The target is phosphatidylinositol 3-kinase regulatory subunit gamma-like isoform X1 from Haliotis, or possibly one domain of it, with the sequence: MHANGVKSSDDNMSDSHSYWAAIYYNSSNRDKANDIIRQLAEDGVFLVRDGTQGDKVLVVYADNKPRKFRIENVQGKYCLESNHEVVYSSVEELLHYYYTTFLPHYNVYLTTPFQLHPRFSSDMMW

The starting binder is a nanobody of 120 residues: QVQLQESGGGLVQAGGSLRLSCAASGSTSSIDLMGWYRQAPGKQRELVAAINSGGSPQYANSVKGRFTISRDNAANTVYLQMNSLKPEDTAVYYCNVRQISSNLLPIDYWGQGTQVTVSS

Here is the predicted structure of the unmutated complex.
Amino acid sequence: MHANGVKSSDDNMSDSHSYWAAIYYNSSNRDKANDIIRQLAEDGVFLVRDGTQGDKVLVVYADNKPRKFRIENVQGKYCLESNHEVVYSSVEELLHYYYTTFLPHYNVYLTTPFQLHPRFSSDMMW
Amino acid sequence: QVQLQESGGGLVQAGGSLRLSCAASGSTSSIDLMGWYRQAPGKQRELVAAINSGGSPQYANSVKGRFTISRDNAANTVYLQMNSLKPEDTAVYYCNVRQISSNLLPIDYWGQGTQVTVSS
């Protein structure tokens, strides 16, 4: 989407990629990511963080705990590791599917990006 | 904005049946999920059943085999056929409609609720 060498990443986080601003936890602190979801404690509230091998991890509150779903990327095709039958060309489209279909192994839909939850506070990220 | 009109609740004896209906109106050009939640006194609201725009239903384990959800996309109406009702099905049942906005954020609308009471 964005042109090479332009200030697109900074500029677009506020304007054209507001979805990622709402869902993305940009930190290596995996325990804090789990703590945020645990504190919000509402089925379907979620975030996306980086994994250890360049992958993304979806963290969702389900069955009274933060639950992790690895997002696989194979040549620009994305799926949850736990459901290879559902494949999309972007993480955003993959997440859109799970707003209307149960996550694997849980009777839970995605609902609320963590930063948009009414009880979210930036203090939780420390 | 989406407005929801629920009907079909009431009092029924155990083993009986009820059919709930919920019609959506207003800004209904794309409704991605329709469903029913219930809340018994002192308990949290829980999913009962939902059905997406493609007609794929999902059920709570406690109602599977007894309840059937269906949807009329042209009428923007969702139905819940509740058979073999038990006293533990007693609750206020809420219609839910979900739309996914153009920025991929979900928006949920809720009905006022309809009481279902199952007597032994």

The site spans helical residues of the target, including Y19, E92, H96, Y99, T100 and L116, and a loop running from T101 to P113. From the binder's CDR3, I100, L104, L105 and P106 lie mainly against the helices, while R98 hydrogen-bonds to the backbone of target Y99 and L110. Binder L33, L47, A50 and Q58 gather around target Y109, with L47 and Q58 also reaching F102. Residues are numbered sequentially along each chain, not by an antibody scheme. All structures and binding effects described here are inferred by computation, and none has been measured.

The first design makes the change P106R in CDR3, where the proline rests on target Y99. It is inferior to the starting binder by the score. No reliable pose emerges, perhaps because a flexible, charged residue cannot hold the loop as proline does in this setting.

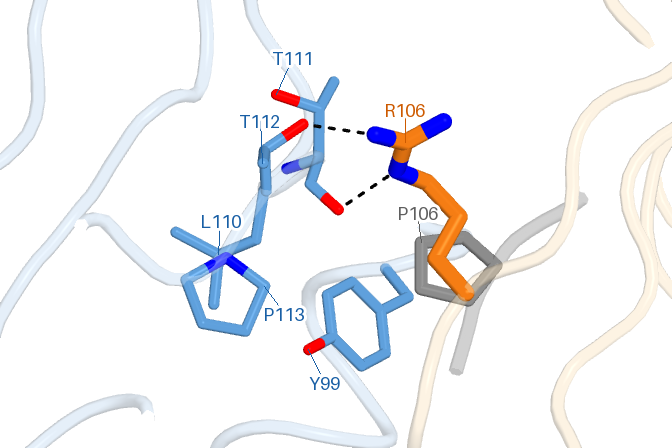
P106R beside target Y99 and L110 to P113, with the old side chain gray, the new one orange and the target blue. Here and below, any dashes link polar atoms that lie close in one sampled model; only those that persist from model to model count as bonds in the text.

The next design combines L33F in CDR1 with Y59P in CDR2. The leucine sits against target T100 and Y109, whereas the tyrosine only grazes target F102 and N107. The score ranks the pair as inferior, and the binder cannot be placed with confidence. The phenyl ring may crowd the leucine's space, or proline may distort the CDR2 backbone.

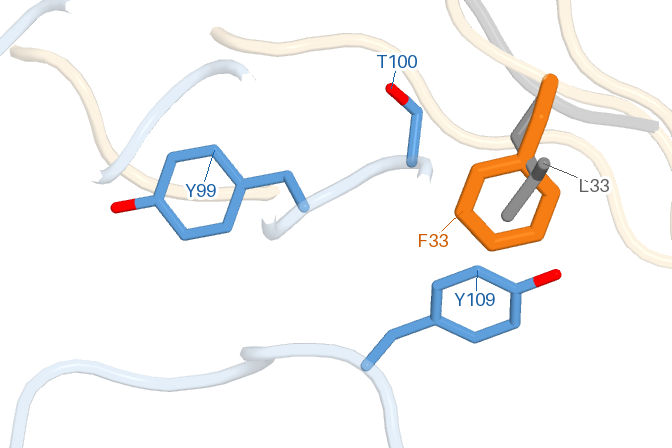
L33F, laid onto the earlier pose, with target Y99, T100 and Y109.

N52M replaces a CDR2 asparagine that lightly touches target T100 and T101. The result is inferior by the score. With no dependable pose the reason is uncertain, but a longer, nonpolar side chain may be a poor neighbor for the threonine hydroxyls.

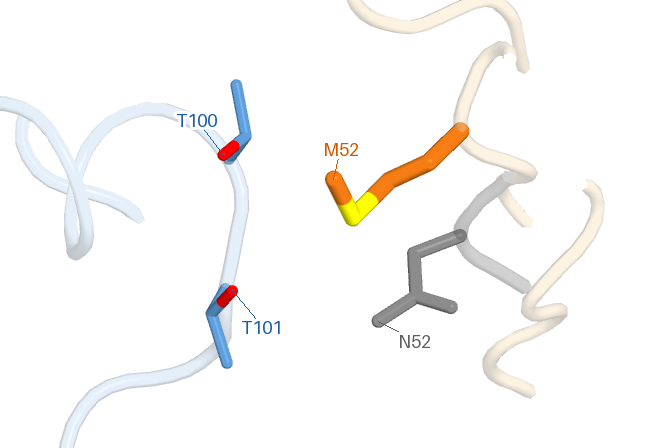
N52M near target T100 and T101.

Y59Q exchanges the binder's tyrosine at the margin of target F102 and N107 for glutamine. The score is about level, and the starting binder remains the running best. Glutamine makes the same faint contacts, suggesting that the aromatic ring contributes little here.

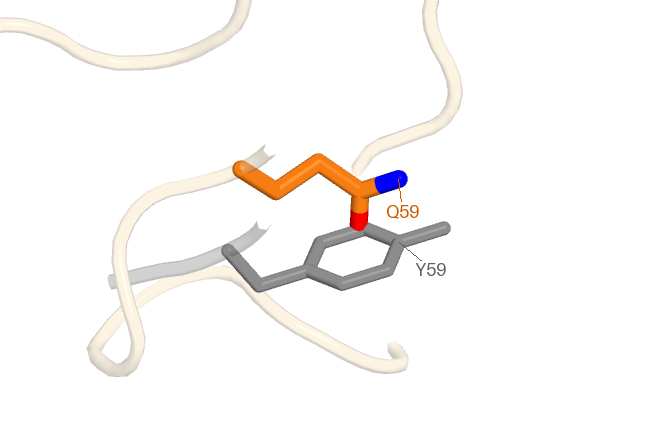
Y59Q, with no target residue close enough to be drawn.

I100V and P106R together alter a CDR3 isoleucine lying on target H96 and Y99 and the proline that also meets Y99. By the score this design is far inferior, and its pose is unresolved. Trimming one neighbor of Y99 while loosening the backbone at another may leave the loop poorly seated.

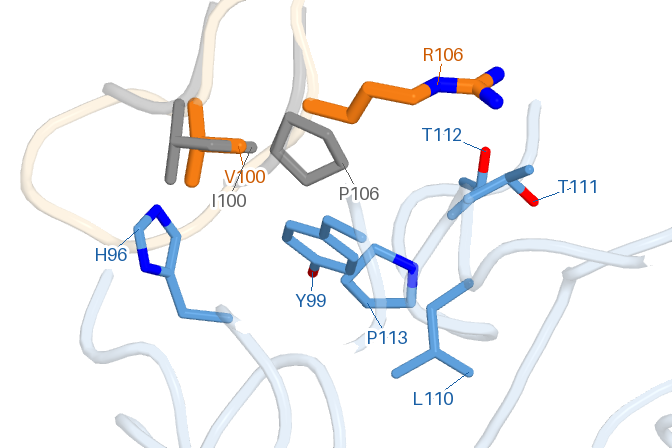
P106R and I100V with target H96, Y99 and L110 to P113.

Another design pairs I100V with L105T, changing the isoleucine on target H96 and Y99 and a CDR3 leucine nestled among target Y19, P113 and L116. It scores about the same as the running best and is not retained. Valine preserves the isoleucine's contacts, while the small, polar threonine merely brushes target M13, Y19, Y99 and L116. The leucine's packing therefore appears dispensable, at least alongside valine.

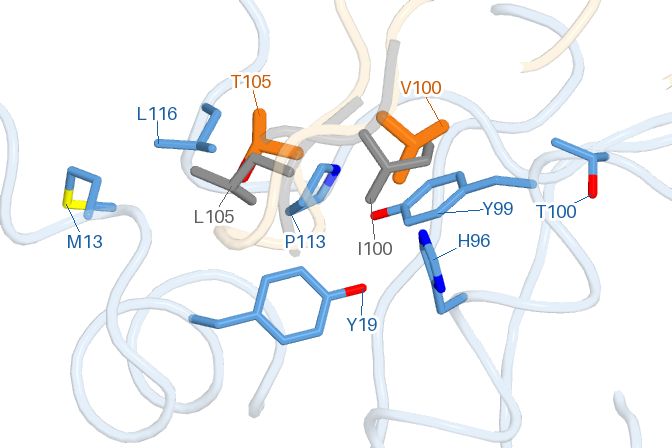
L105T and I100V among target residues including Y19, H96, Y99 and L116.

L33I substitutes an isomer for the binder's leucine against target T100 and Y109. It proves inferior by the score and yields no trustworthy pose. Since size and hydrophobicity hardly differ, shape is the likely cause: isoleucine branches nearer the backbone and may not fill the same space.

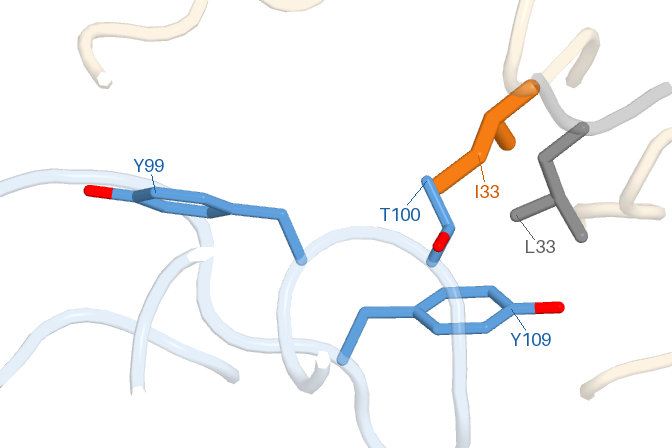
L33I beside target Y99, T100 and Y109.

Q58I changes the CDR2 glutamine that lies against target F102 and Y109. The score marks it as inferior. The binder's position becomes uncertain, which suggests that a branched hydrocarbon does not suit this spot despite its aromatic neighbors.

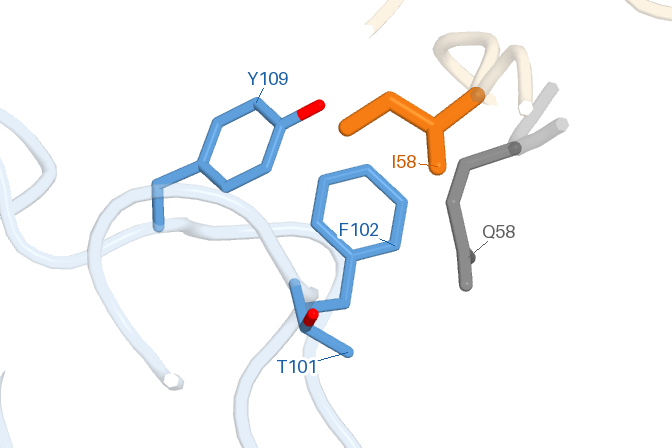
Q58I with target T101, F102 and Y109.

Q58D puts aspartate in place of the same glutamine, next to target F102 and Y109. This design is superior by the score and becomes the running best. The pose shifts, and the aspartate stays against F102 while forming a hydrogen bond with Y109. A short carboxylate is a good acceptor for a tyrosine hydroxyl, so it plausibly anchors CDR2 in a way that isoleucine cannot.

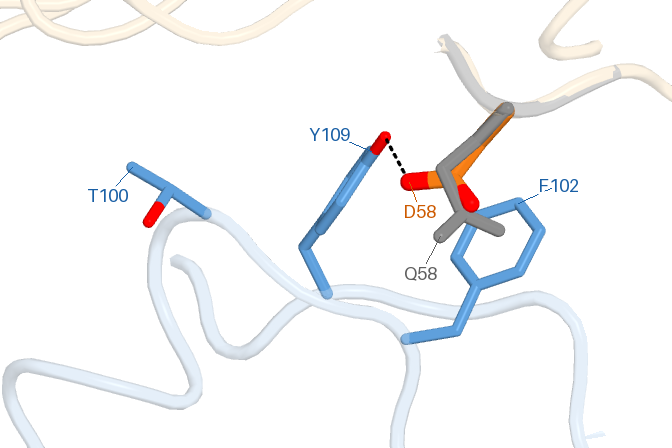
Q58D with target T100, F102 and Y109, the old binder laid onto the new pose.

On the D58 background, S102R lengthens a CDR3 serine that has no lasting contact with the target. The score is essentially unchanged, so the running best stands. In a shifted pose, the arginine reaches target S9 near the N-terminus, and the binder's framework residue N61 gains a hydrogen bond to target N107. These additions bring no evident net benefit.

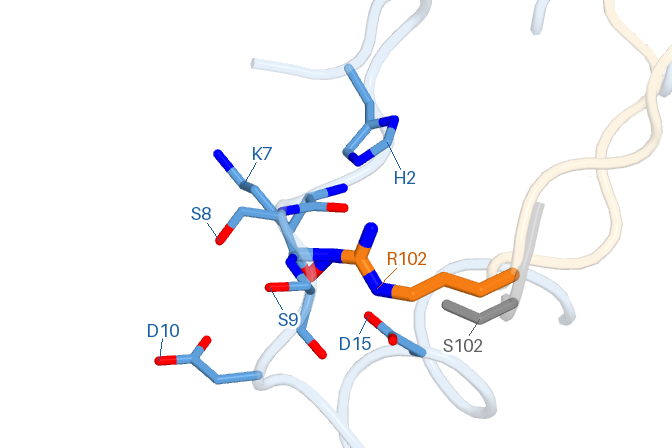
S102R near target H2, K7 to D10 and D15.

L33Y, A50W and Y109Q are then introduced together. Binder L33 contacts target T100 and Y109, and A50 in CDR2 also meets target Y109; the binder's own Y109, in CDR3, makes no steady contact. The combination is far inferior by the score, with no convincing pose. Large rings at both 33 and 50 probably overfill the space around the target's tyrosine, although no single change can be blamed.

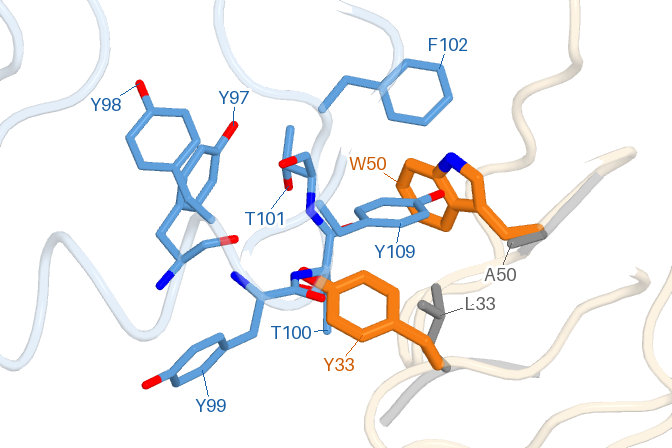
L33Y and A50W, laid onto the earlier pose, with target Y97 to F102 and Y109.

A further design carries N52G, D58K and I107L. Binder N52 skims target T100, D58 rests on F102 and bonds to Y109, and I107 in CDR3 has no persistent partner. The score places it far below the running best, and no secure pose is found. Lysine reverses the charge at 58 and removes the acceptor for target Y109, a plausible cause, though the other changes may contribute.

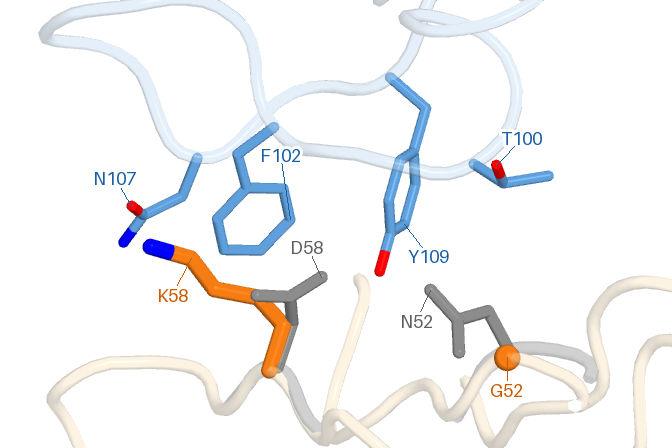
D58K and N52G, laid onto the earlier pose, with target T100, F102, N107 and Y109.

L33K and I100L replace the binder's leucine on target T100 and Y109 and its isoleucine on target H96 and Y99. This pair is far inferior by the score. The pose is again in doubt; burying a charge at 33 could be costly, and leucine may fit differently at 100. Every design that replaces L33 has fared poorly, although only L33I isolates the position.

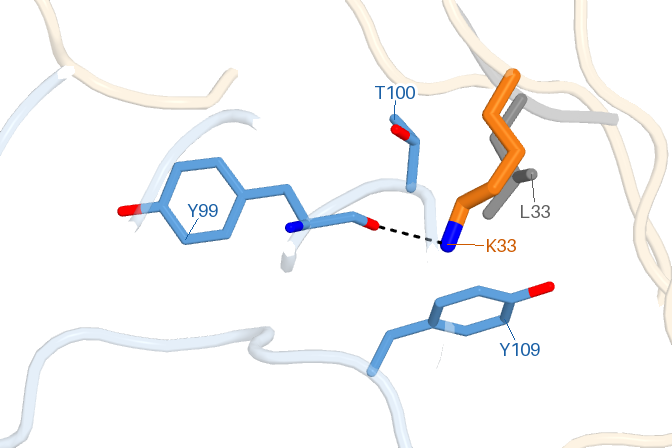
L33K beside target Y99, T100 and Y109.

I100V and P106R are next applied to the running best with D58, in which the isoleucine lies on target H96 and Y99 and the proline on Y99 and T111. The design is far superior by the score, and both changes are carried forward. The pose shifts. Valine keeps its packing and adds a hydrogen bond from its backbone to H96, while arginine lies along Y99 and T111 and hydrogen-bonds to T112 and the backbone of T111.

Elsewhere, binder N52 settles on target T100 and bonds to T101, and D58 gains a bond to the backbone of target F102. In exchange, binder R98 loses its bond to target L110, and L105 withdraws from target Y19 and L116. The same pair was far inferior when the binder had Q58, so its value depends on the background. One interpretation is that D58 positions the binder so that arginine can reach the target loop, though the separate shares of valine and arginine are unknown.

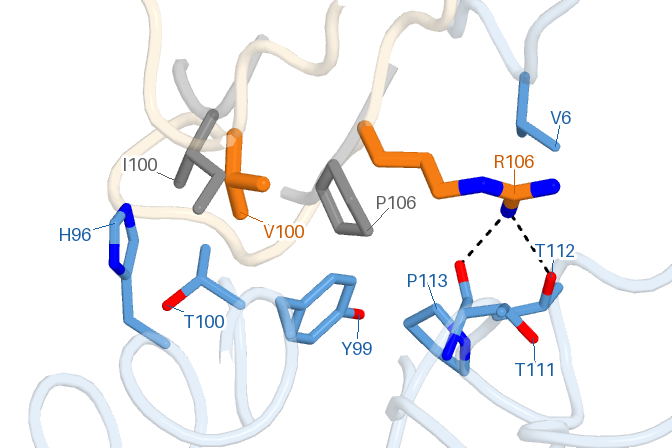
P106R and I100V with target residues including H96, Y99, T111 and T112.

Q99K, S102R and L105I all fall in CDR3. Binder Q99 has no stable contact, S102 is marginally in touch with target Y19 and E92, and L105 only just reaches target L116. The score rates the design superior, and it becomes the running best with all three changes. Isoleucine now packs against L116 and the neighboring binder residue N103 meets target Y19, while K99 stays free and R102 remains peripheral. Closer packing may explain the gain, as may added positive charge near acidic target residues such as E92, but the changes cannot be credited individually.

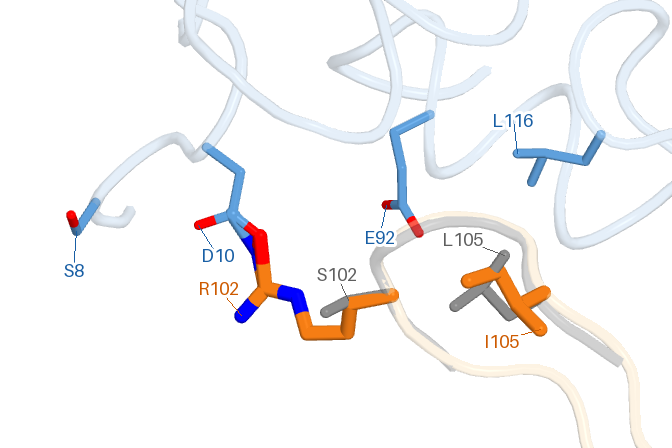
S102R and L105I with target S8, D10, E92 and L116.

A50L and V100P alter a binder alanine now at the fringe of target Y109 and the valine that lies on target H96 and Y99, its backbone bonded to H96. The outcome is far inferior by the score, without a credible pose. Proline lacks an amide hydrogen and constrains the backbone, which could disrupt that bond, and leucine may be too large at 50.

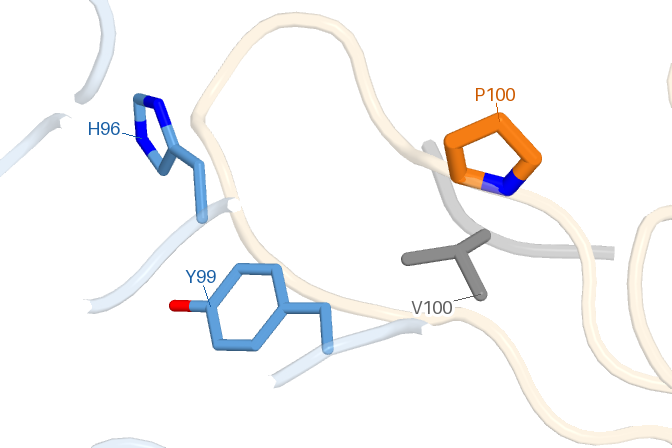
V100P against target H96 and Y99.

D58G is combined with L104F. The binder's aspartate packs against and bonds to target F102 and Y109, while its CDR3 leucine sits among target Y19, E92, L95, H96 and Y99, with a backbone bond to Y99. By the score, the design is far inferior. The pose shifts, leaving glycine scarcely in contact with F102 and Y109; phenylalanine meets Y19, E92, E93 and H96 but loses L95 and Y99. Binder N52, V100 and N103 give up interactions with target T101, H96 and Y19, respectively, and new ones made by binder A50, N52 and Y59 do not compensate. The design seems to lose its CDR2 anchor and its snug helical fit at once, so either change could be responsible.

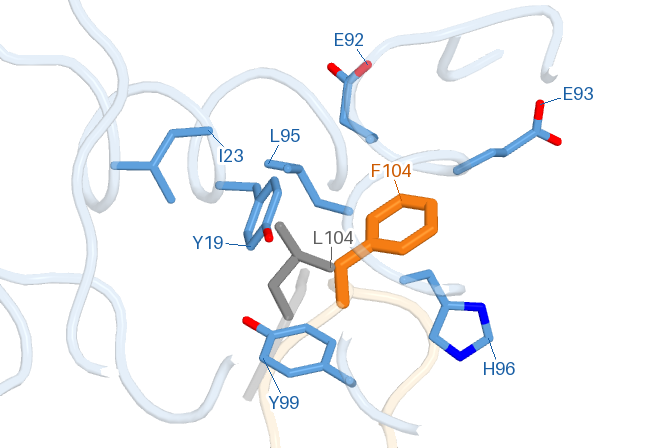
L104F among target Y19, I23, E92, E93, L95, H96 and Y99.

The best design overall carries Q58D, Q99K, I100V, S102R, L105I and P106R. It is far superior to the starting binder by the score, and its interface is predicted with confidence. Its sequence is: QVQLQESGGGLVQAGGSLRLSCAASGSTSSIDLMGWYRQAPGKQRELVAAINSGGSPDYANSVKGRFTISRDNAANTVYLQMNSLKPEDTAVYYCNVRKVSRNLIRIDYWGQGTQVTVSS

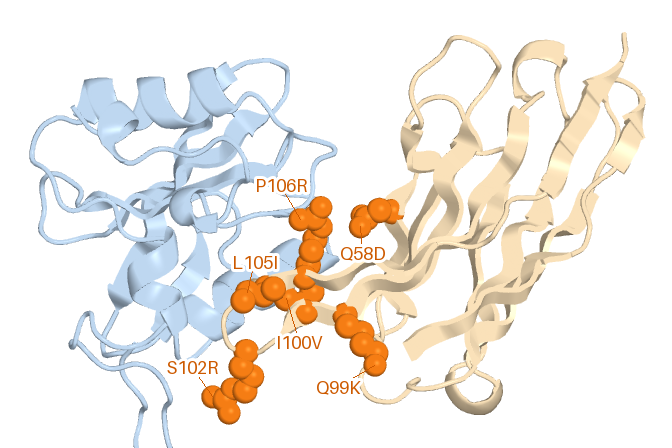
The whole final complex, with the target pale blue, the binder pale orange and the side chains that differ from the start as orange spheres.

The predictions favor a binder that combines compact hydrophobic packing with well-placed hydrogen bonds. At the target loop, they favor aspartate at binder position 58 to bond with target F102 and Y109, leucines at 33 and 47 against Y109, and asparagines at 52 and 61 for target T101 and N107. At the helices, the preferred design has L104 among target Y19, E92, L95, H96 and Y99, V100 against H96 and Y99, and I105 on L116, with R98 bonded to the backbone of Y99. Arginine at binder position 106 engages target T111 and T112, but is favored only in the company of D58 and V100. Binder positions 59 and 102 tolerate glutamine and arginine, respectively, and 105 appears permissive.

The predictions argue against replacing the binder's L33, even with isoleucine, and against methionine at 52 or isoleucine at 58. On the weaker evidence of combined changes, they also disfavor bulk at 50, lysine or glycine at 58, proline at 59 or 100, and phenylalanine at 104.